# Antibody substitutions against a Bacillus four-helix bundle copper-binding protein

A lone phenylalanine stood out among the many glutamates at the site studied here, a mostly helical surface of a four-helix bundle copper-binding protein from Bacillus. The binder was an antibody Fv. All structures were modelled, and every effect on binding was predicted from those models rather than measured.

Target sequence: MEEDAGMMAECIRLDRECAEMCGFALQAMTRNSPYAEDICQLCAKVCEACGNECSLHKHDHCQLCAESCFACAEAFRKIAS

Starting Fv: VH: EVQLQQSGPELVKPGASVKVSCKASGYSFESAAIYWVKQNHGESLEWIAYIKTYFGEIFYNQKFQGKATVTLDKSSSTAFMHLNSLTSEDSAVYYCARFGYYQVFWGQGTLVTVSA VL: QAVVTQESALTTSPGETVTLTCRSSTGISIDEAVVNWVQEKPDHLFSGLIGVEGKRAPGVPARFSGSLTGDKAVLTITGAQTEDEAIYFCALIHDYRAVFGGGTKLTVL

Folding the sequences together gives this model.
């Protein structure tokens, strides 16, 4: 029932990077950075990678993570366009 | 508009090596894992390798350890698979495939024929 | 090694509902894997049909649906059409390993 800890390491690494990037993007928007659109575009790419990685794991929380990551990716993609 | 374009067919002799390429376009290369898959003449499919394109880690099916070596070139968005010491049992169509949340995209396949 | 079993061949008629099944006999339970369905048309043309837990890939007709029932994964084609004649593979993803079924050849007459 438990996944191999080594197999989950990629998901955990991407989750952390996604969370950090999303926080940075929100801060850039709040201060009206002239680079906010570029940062949001990059954030959307990271969220997509995280979502694809999480989707490979059957666990309910991994599937919810994937769903959330793609929702975030779409939101940041709309902001950056 | 995601596309995986593979290199053309190979006709080689036993004992030779081949290198198959898979060029990705229409998406950020690092955003989804790529699998290499063998289709035997009996239509069966076997995974060869899984490539975590984000951090660059590559994992092999134990059955293909020592037979296949996968590499990446992120600057050209291309994955490569090197097959060594070819025998007639290696004659197959080889695919790269991108396993994403919404769908799996497949390359067009690369026919490798090992013939004396 | 996990073994994934599918019907080798099925025949149906246009307008009929047909179900294809996919089950794991060793190693990996269907409940523990992410299941994908893939269509192979002539000249080795592979297309993803059903991804994560019944999510239909963009552009795939609504007549295709995926589900899990007990110990098997099921692909249902409601109102089969002649263009649905193809080979259908399921793939079980568990610990990044993709284990494919042997494929079901669907004939639509």
């Amino acid at each position: 029932m438990e996944e191999d800890a080594g197999m989950m390491a990629e998901c955990i690494r991407l989750d952390r990077e996604c969370a950090e990037m999303c926080g940075f993007a929100l801060q850039a928007m709040t201060r009206n950075s002239p680079y906010a659109e570029d940062i949001c575009q990059l954030c959307a790419k990271v969220c997509e990678a995280c979502g694809n990685e999480c989707s490979l794991h059957k666990h309910d929380h991994c599937q919810l993570c994937a769903e959330s990551c793609f929702a975030c990716a779409e939101a940041f993609r709309k902001i950056a366009s | 508009e995601v596309q995986l374009q593979q290199s053309g067919p190979e006709l080689v002799k036993p004992g030779a090596s081949v290198k198959v390429s898979c060029k990705a376009s229409g998406y950020s290369f690092e955003s989804a894992a790529i699998y290499w898959v063998k289709q035997n003449h009996g239509e069966s499919l076997e995974w060869i390798a899984y490539i975590k394109t984000y951090f660059g880690e590559i994992f092999y099916n134990q059955k293909f350890q020592g037979k296949a070596t996968v590499t990446l070139d992120k600057s050209s968005s291309t994955a490569f698979m090197h097959l060594n010491s070819l025998t007639s049992e290696d004659s197959a169509v080889y695919y790269c495939a991108r396993f994403g949340y919404y769908q799996v995209f497949w390359g067009q396949g690369t026919l490798v024929t090992v013939s004396a | 090694q996990a073994v994934v079993t599918q019907e080798s061949a099925l025949t149906t008629s246009p307008g009929e509902t047909v179900t294809l099944t996919c089950r794991s006999s060793t190693g990996i339970s269907i409940d523990e894997a992410v299941v994908n369905w893939v269509q192979e048309k002539p000249d080795h043309l592979f297309s993803g049909l059903i991804g994560v837990e019944g999510k239909r890939a963009p552009g795939v007709p609504a007549r295709f649906s995926g589900s899990l029932t007990g110990d098997k994964a099921v692909l249902t084609i409601t109102g089969a059409q002649t263009e649905d004649e193809a080979i259908y593979f399921c793939a079980l993803i568990h610990d990044y390993r993709a284990v494919f079924g042997g494929g079901t050849k669907l004939t639509v007459l």

Binder residues carry a VH or VL label and are numbered sequentially along each chain, not by an antibody numbering scheme. Unlabelled residues belong to the target. Each candidate was built from and compared with the parent, meaning the best design up to that point.

## 1. VH R98L

VH R98L, at the base of CDR-H3, was predicted to diminish binding. The arginine had formed a salt bridge with E48, whereas the leucine made no lasting contact with the target. VH Y27 picked up a hydrogen bond to N52, but VH A32 lost its packing on the same residue. Removing a positive partner for E48 probably accounted for the decline, and the starting design remained the parent.

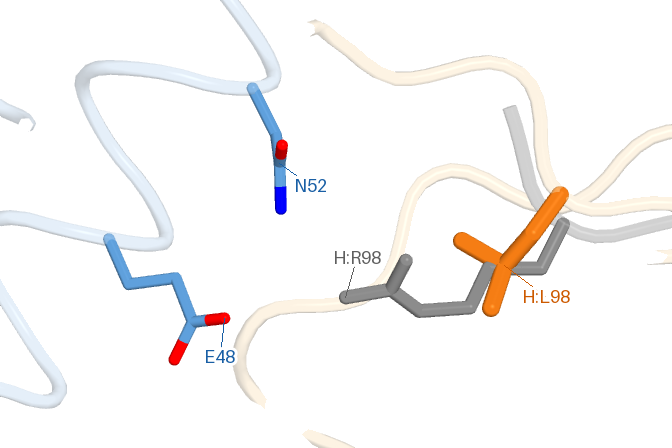
VH R98L is shown near target E48 and N52, with the old side chain in gray, the new one in orange and target residues in blue. Each close-up shows one of several predicted models, with close polar atoms joined by dashes; the text goes by what most predictions agree on, which may be fewer bonds.

## 2. VH Y101R

With VH Y101R in CDR-H3, the ranking was essentially unchanged. The tyrosine had packed against S55, A66 and F70 while its backbone hydrogen-bonded to N52. Arginine kept the backbone bond and the F70 contact, although the other packing disappeared, as did that of VH Y102 on F70. The position seemed tolerant, perhaps because a backbone bond needs no particular side chain. The tyrosine was retained.

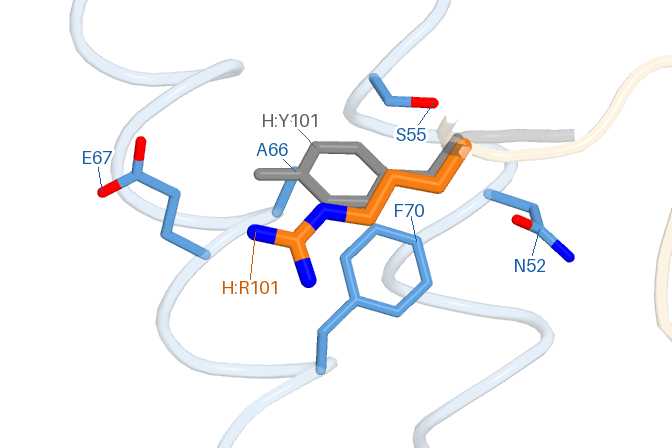
VH Y101R is shown with target N52, S55, A66, E67 and F70.

## 3. VH S28A

The CDR-H1 substitution VH S28A left predicted affinity about where it was. Serine had rested against K45, and alanine had no consistent contact. That small patch of packing apparently contributed little, and the parent was kept.

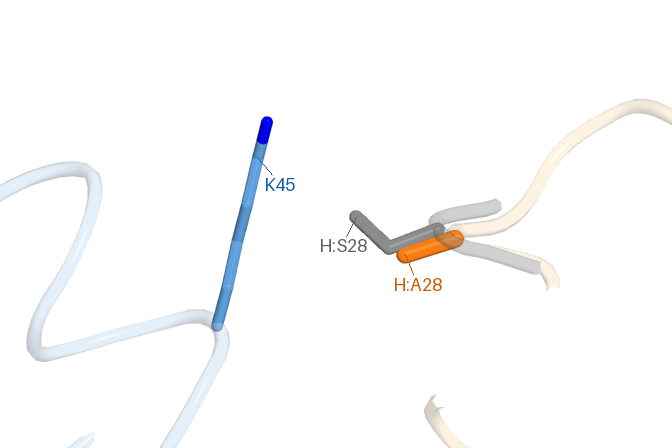
VH S28A is shown beside target K45.

## 4. VL D31A

VL D31A, in CDR-L1, ranked level with the parent. Aspartate and alanine both only grazed K58. An acid can pair with a lysine, but this one had formed no salt bridge, so there was probably little to lose. The substitution was not adopted.

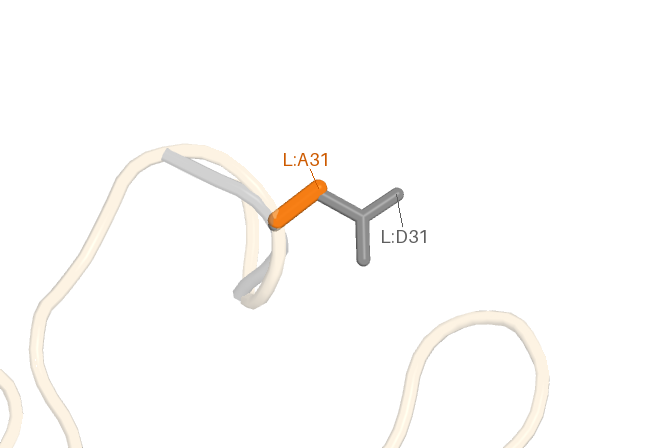
VL D31A is shown with no target residue close enough to be drawn.

## 5. VH F99Y

The candidate carrying VH F99Y in CDR-H3 was predicted to bind better. Phenylalanine had only brushed L56. Tyrosine packed against it and hydrogen-bonded to both the side chain and the backbone of S55. Elsewhere, VL I93 joined the packing on L56 and VH K52 formed a salt bridge with E53, while VH A32 left N52.

Tyrosine differs from phenylalanine by a single hydroxyl, which may have helped seat the ring where a polar serine adjoins a hydrophobic leucine. This candidate became the parent.

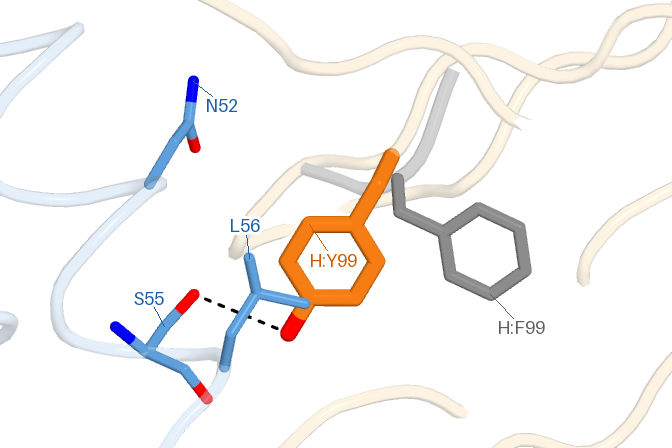
VH F99Y is shown with target N52, S55 and L56.

## 6. VL H94Y

VL H94Y in CDR-L3 made no appreciable difference to predicted binding. Neither histidine nor tyrosine held a contact with the target, and the neighbouring VL D95 came close to the like-charged E3. With nothing engaged, the larger ring apparently had nothing to add, and the parent stayed as it was.

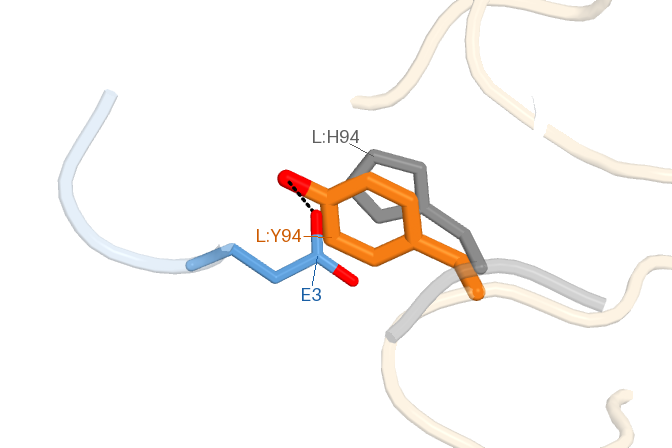
VL H94Y is shown near target E3.

## 7. VH G100Y

Predicted affinity was higher with VH G100Y, also in CDR-H3. Glycine, having no side chain, had barely reached N52. Tyrosine packed on E48 and F70 and hydrogen-bonded to E48, plausibly filling an empty space with a side chain suited to both an acid and an aromatic ring.

The surrounding interface rearranged too. VH E30 gained packing and a salt bridge with K45, and VH Y50 packed on E53. VH S28 lost K45, and VH S31 gave up its contacts with A49 and N52. The benefit may therefore have included a shift in how the Fv sat. The substitution was carried forward alongside VH F99Y.

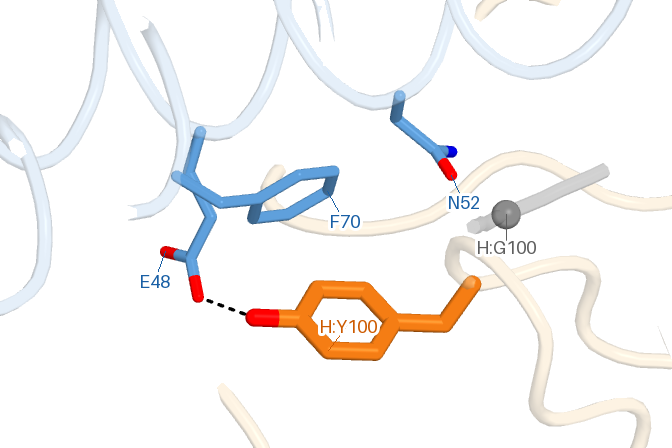
VH G100Y is shown with target E48, N52 and F70.

## 8. VH Y100K

VH Y100K was predicted to bind more weakly than the parent. Lysine still packed on E48 and replaced the hydrogen bond with a salt bridge, but it did not engage F70. A flexible, charged chain appeared to be a poor exchange for the broad ring, even next to an opposite charge. The tyrosine stayed.

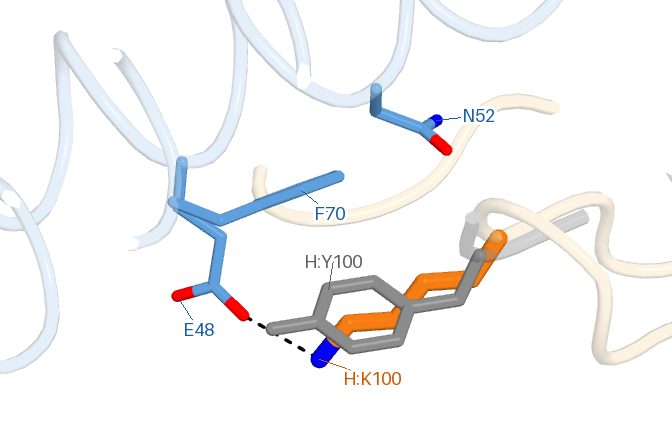
VH Y100K is shown with target E48, N52 and F70.

## 9. VH Y99T

Substituting VH Y99T gave a candidate that ranked lower. In the current parent, the tyrosine packed on L56 and made a backbone hydrogen bond to N52; its earlier bonds to S55 were no longer seen. Threonine merely skimmed N52. VH Y50 also lost E53, and VH K52 lost a salt bridge with E10, although VH S31 gained hydrogen bonds to E48 and N52.

A hydroxyl on a short, branched side chain was evidently not enough, probably because it could not span the distance to L56. The parent was unchanged.

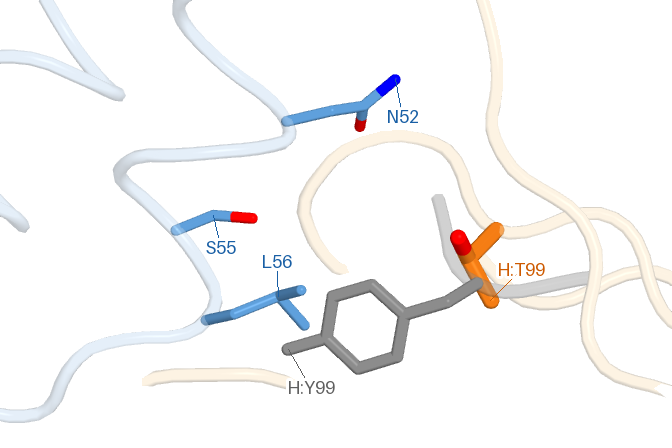
VH Y99T is shown with target N52, S55 and L56.

## 10. VL H94Y

VL H94Y, now made on the parent containing VH G100Y, was predicted to boost binding. Here the histidine already lay at the edge of contact with E3, D4 and M7. Tyrosine packed on E3 and M7 and hydrogen-bonded to D4. VL D95 also packed on E3, while the salt bridge from VH K52 to E53 was lost.

The same substitution had been neutral in candidate 6, whose parent lacked only VH G100Y. That change may have brought CDR-L3 near enough to the target's N-terminal end for the longer side chain to matter. VL H94Y was carried forward.

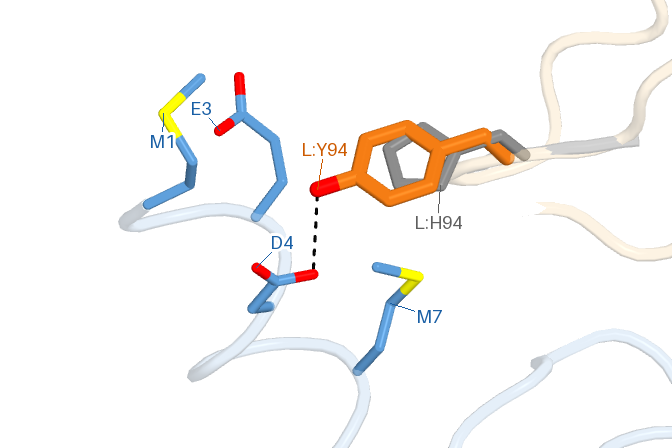
VL H94Y is shown with target M1, E3, D4 and M7.

## 11. VH S31D

VH S31D in CDR-H1 ranked far lower than the parent. Serine had packed on E48, and aspartate kept that contact while placing a negative charge beside the glutamate. Repulsion was the likely cause, especially as E48 was also the hydrogen-bond partner of VH Y100. New contacts elsewhere, including VH S28 with K45 and VH K52 with E53, did not compensate. The serine was kept.

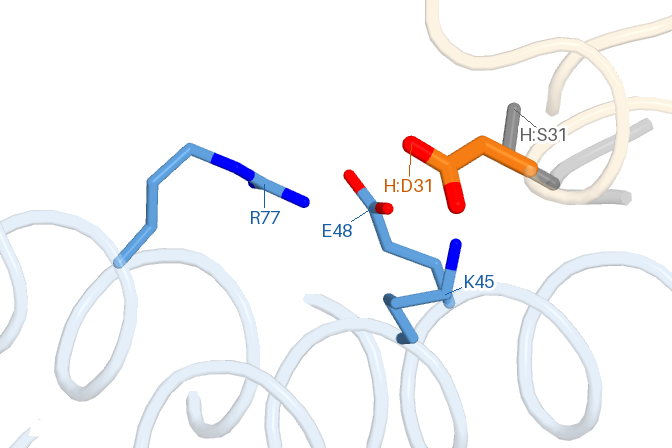
VH S31D is shown with target K45, E48 and R77.

## 12. VH Y99G

The VH Y99G candidate was predicted to bind much worse. Both the L56 packing and the backbone bond to N52 were lost, leaving only a glancing contact with N52. VH E30 also separated from K45, and VH Y50 lost its hydrogen bond to E53, against gains by VH S31, VH K52 and VL V52.

Glycine has a backbone too, so the missing N52 bond suggested that the tyrosine had helped hold the loop in position. Glycine's extra flexibility may have added to the cost. The substitution was dropped.

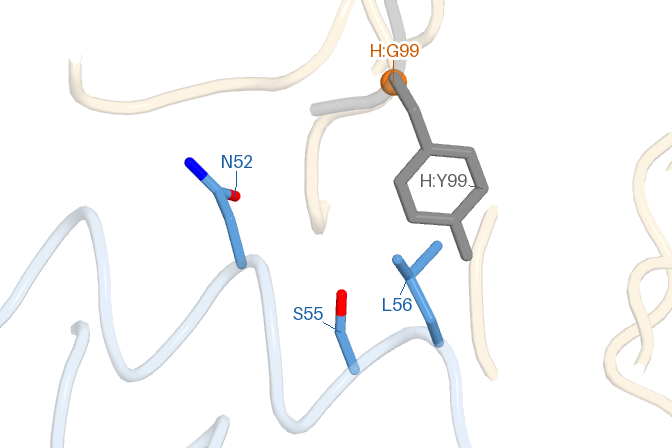
VH Y99G is shown with target N52, S55 and L56.

## 13. VH Y100R

Predicted affinity was much lower with VH Y100R. Arginine formed a salt bridge with E48 and kept contact with F70, but the tyrosine's packing on E48 was gone, as was that of VH Y50 on E53.

Because arginine reached F70 yet suffered a larger drop than lysine had, touching F70 could not be the whole requirement. The fit of a rigid, neutral ring against both residues may have mattered, although the contacts did not explain the size of the loss. The parent was retained.

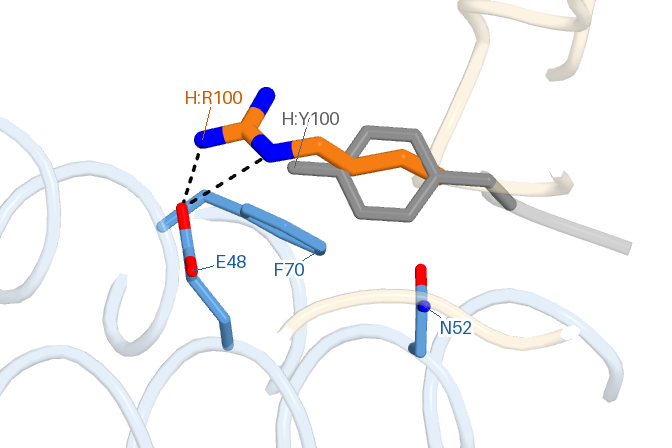
VH Y100R is shown with target E48, N52 and F70.

## 14. VH K52Y

VH K52Y, in CDR-H2, was predicted to bind worse. Lysine had formed a salt bridge with E10 and packed on E53. Tyrosine preserved the packing and hydrogen-bonded to the backbone of A49, but gave up the charge pair. VH E30 lost K45 and VH Y50 lost its packing on E53, while VH Y54 and VL Y96 gained hydrogen bonds to E17 and E53, respectively.

A positive charge seemed better suited than a ring to this spot between glutamates, and the lysine stayed.

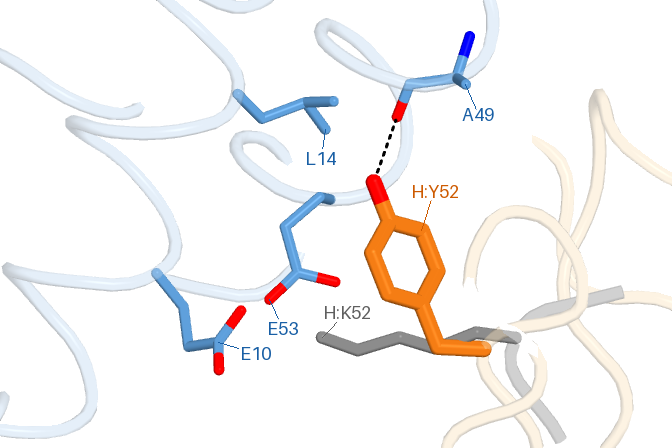
VH K52Y is shown with target E10, L14, A49 and E53.

## 15. VH Y54F

The CDR-H2 substitution VH Y54F was predicted to bind more tightly. In the starting design the tyrosine had hydrogen-bonded to E17, but in this parent it only packed on K45 and A49. Phenylalanine kept those contacts and added V46.

Removing a hydroxyl that no longer had a target partner probably let the ring settle against valine, alanine and the hydrocarbon stretch of the lysine. This candidate became the parent.

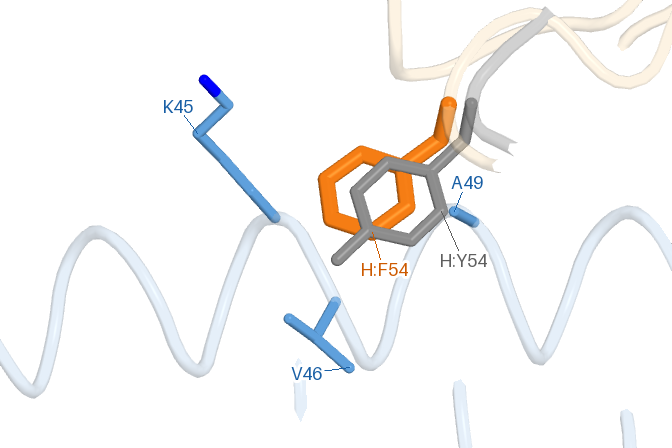
VH Y54F is shown with target K45, V46 and A49.

## 16. VH Y100R

Repeated on the parent containing VH Y54F, VH Y100R was predicted to diminish binding sharply. The tyrosine's hydrogen bond to E48 and its packing on E48 and F70 gave way to a salt bridge with E48 alone. VL A33 lost its backbone bond to K58, and VL D95 lost E3 and M7, suggesting a disturbance that reached across the interface. Charge pairing again appeared unable to replace the ring, and the tyrosine was kept.

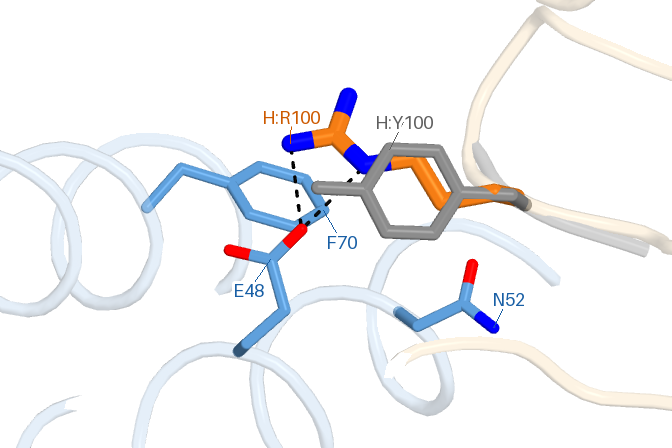
VH Y100R is shown with target E48, N52 and F70.

## The final design

Candidate 15 was the best overall, combining VH Y54F+F99Y+G100Y with VL H94Y. It ranked far higher than the starting design, and its interface was modelled with confidence.

Final Fv: VH: EVQLQQSGPELVKPGASVKVSCKASGYSFESAAIYWVKQNHGESLEWIAYIKTFFGEIFYNQKFQGKATVTLDKSSSTAFMHLNSLTSEDSAVYYCARYYYYQVFWGQGTLVTVSA VL: QAVVTQESALTTSPGETVTLTCRSSTGISIDEAVVNWVQEKPDHLFSGLIGVEGKRAPGVPARFSGSLTGDKAVLTITGAQTEDEAIYFCALIYDYRAVFGGGTKLTVL

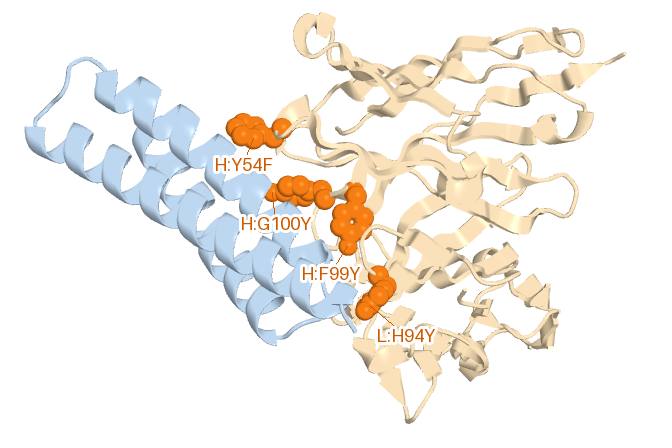
The whole final complex is shown with the target in pale blue, the binder in pale orange and side chains that differ from the start as orange spheres.

## What the predictions favored on this target

The predictions favored tyrosines at the centre of CDR-H3: VH Y99 against L56, and VH Y100 against E48 and F70. Backbone bonds from VH Y99 and VH Y101 held N52, and the latter position also tolerated arginine. On the flanks, the models preferred phenylalanine at VH 54 for the K45, V46 and A49 patch, and tyrosine at VL 94 for E3, D4 and M7 once that loop was within reach. VH Y50, VH F55 and VL Y96 supplied further packing but were never varied.

Charge was favored only in particular places. Lysine at VH 52, paired with E10, outranked tyrosine. Arginine at VH 98 outranked leucine in the starting design, although its E48 salt bridge was not seen in the final model. The predictions argued against an acid at VH 31 beside E48, a small residue at VH 99, and lysine or arginine at VH 100, where even a salt bridge to this acidic surface ranked below a well-placed tyrosine.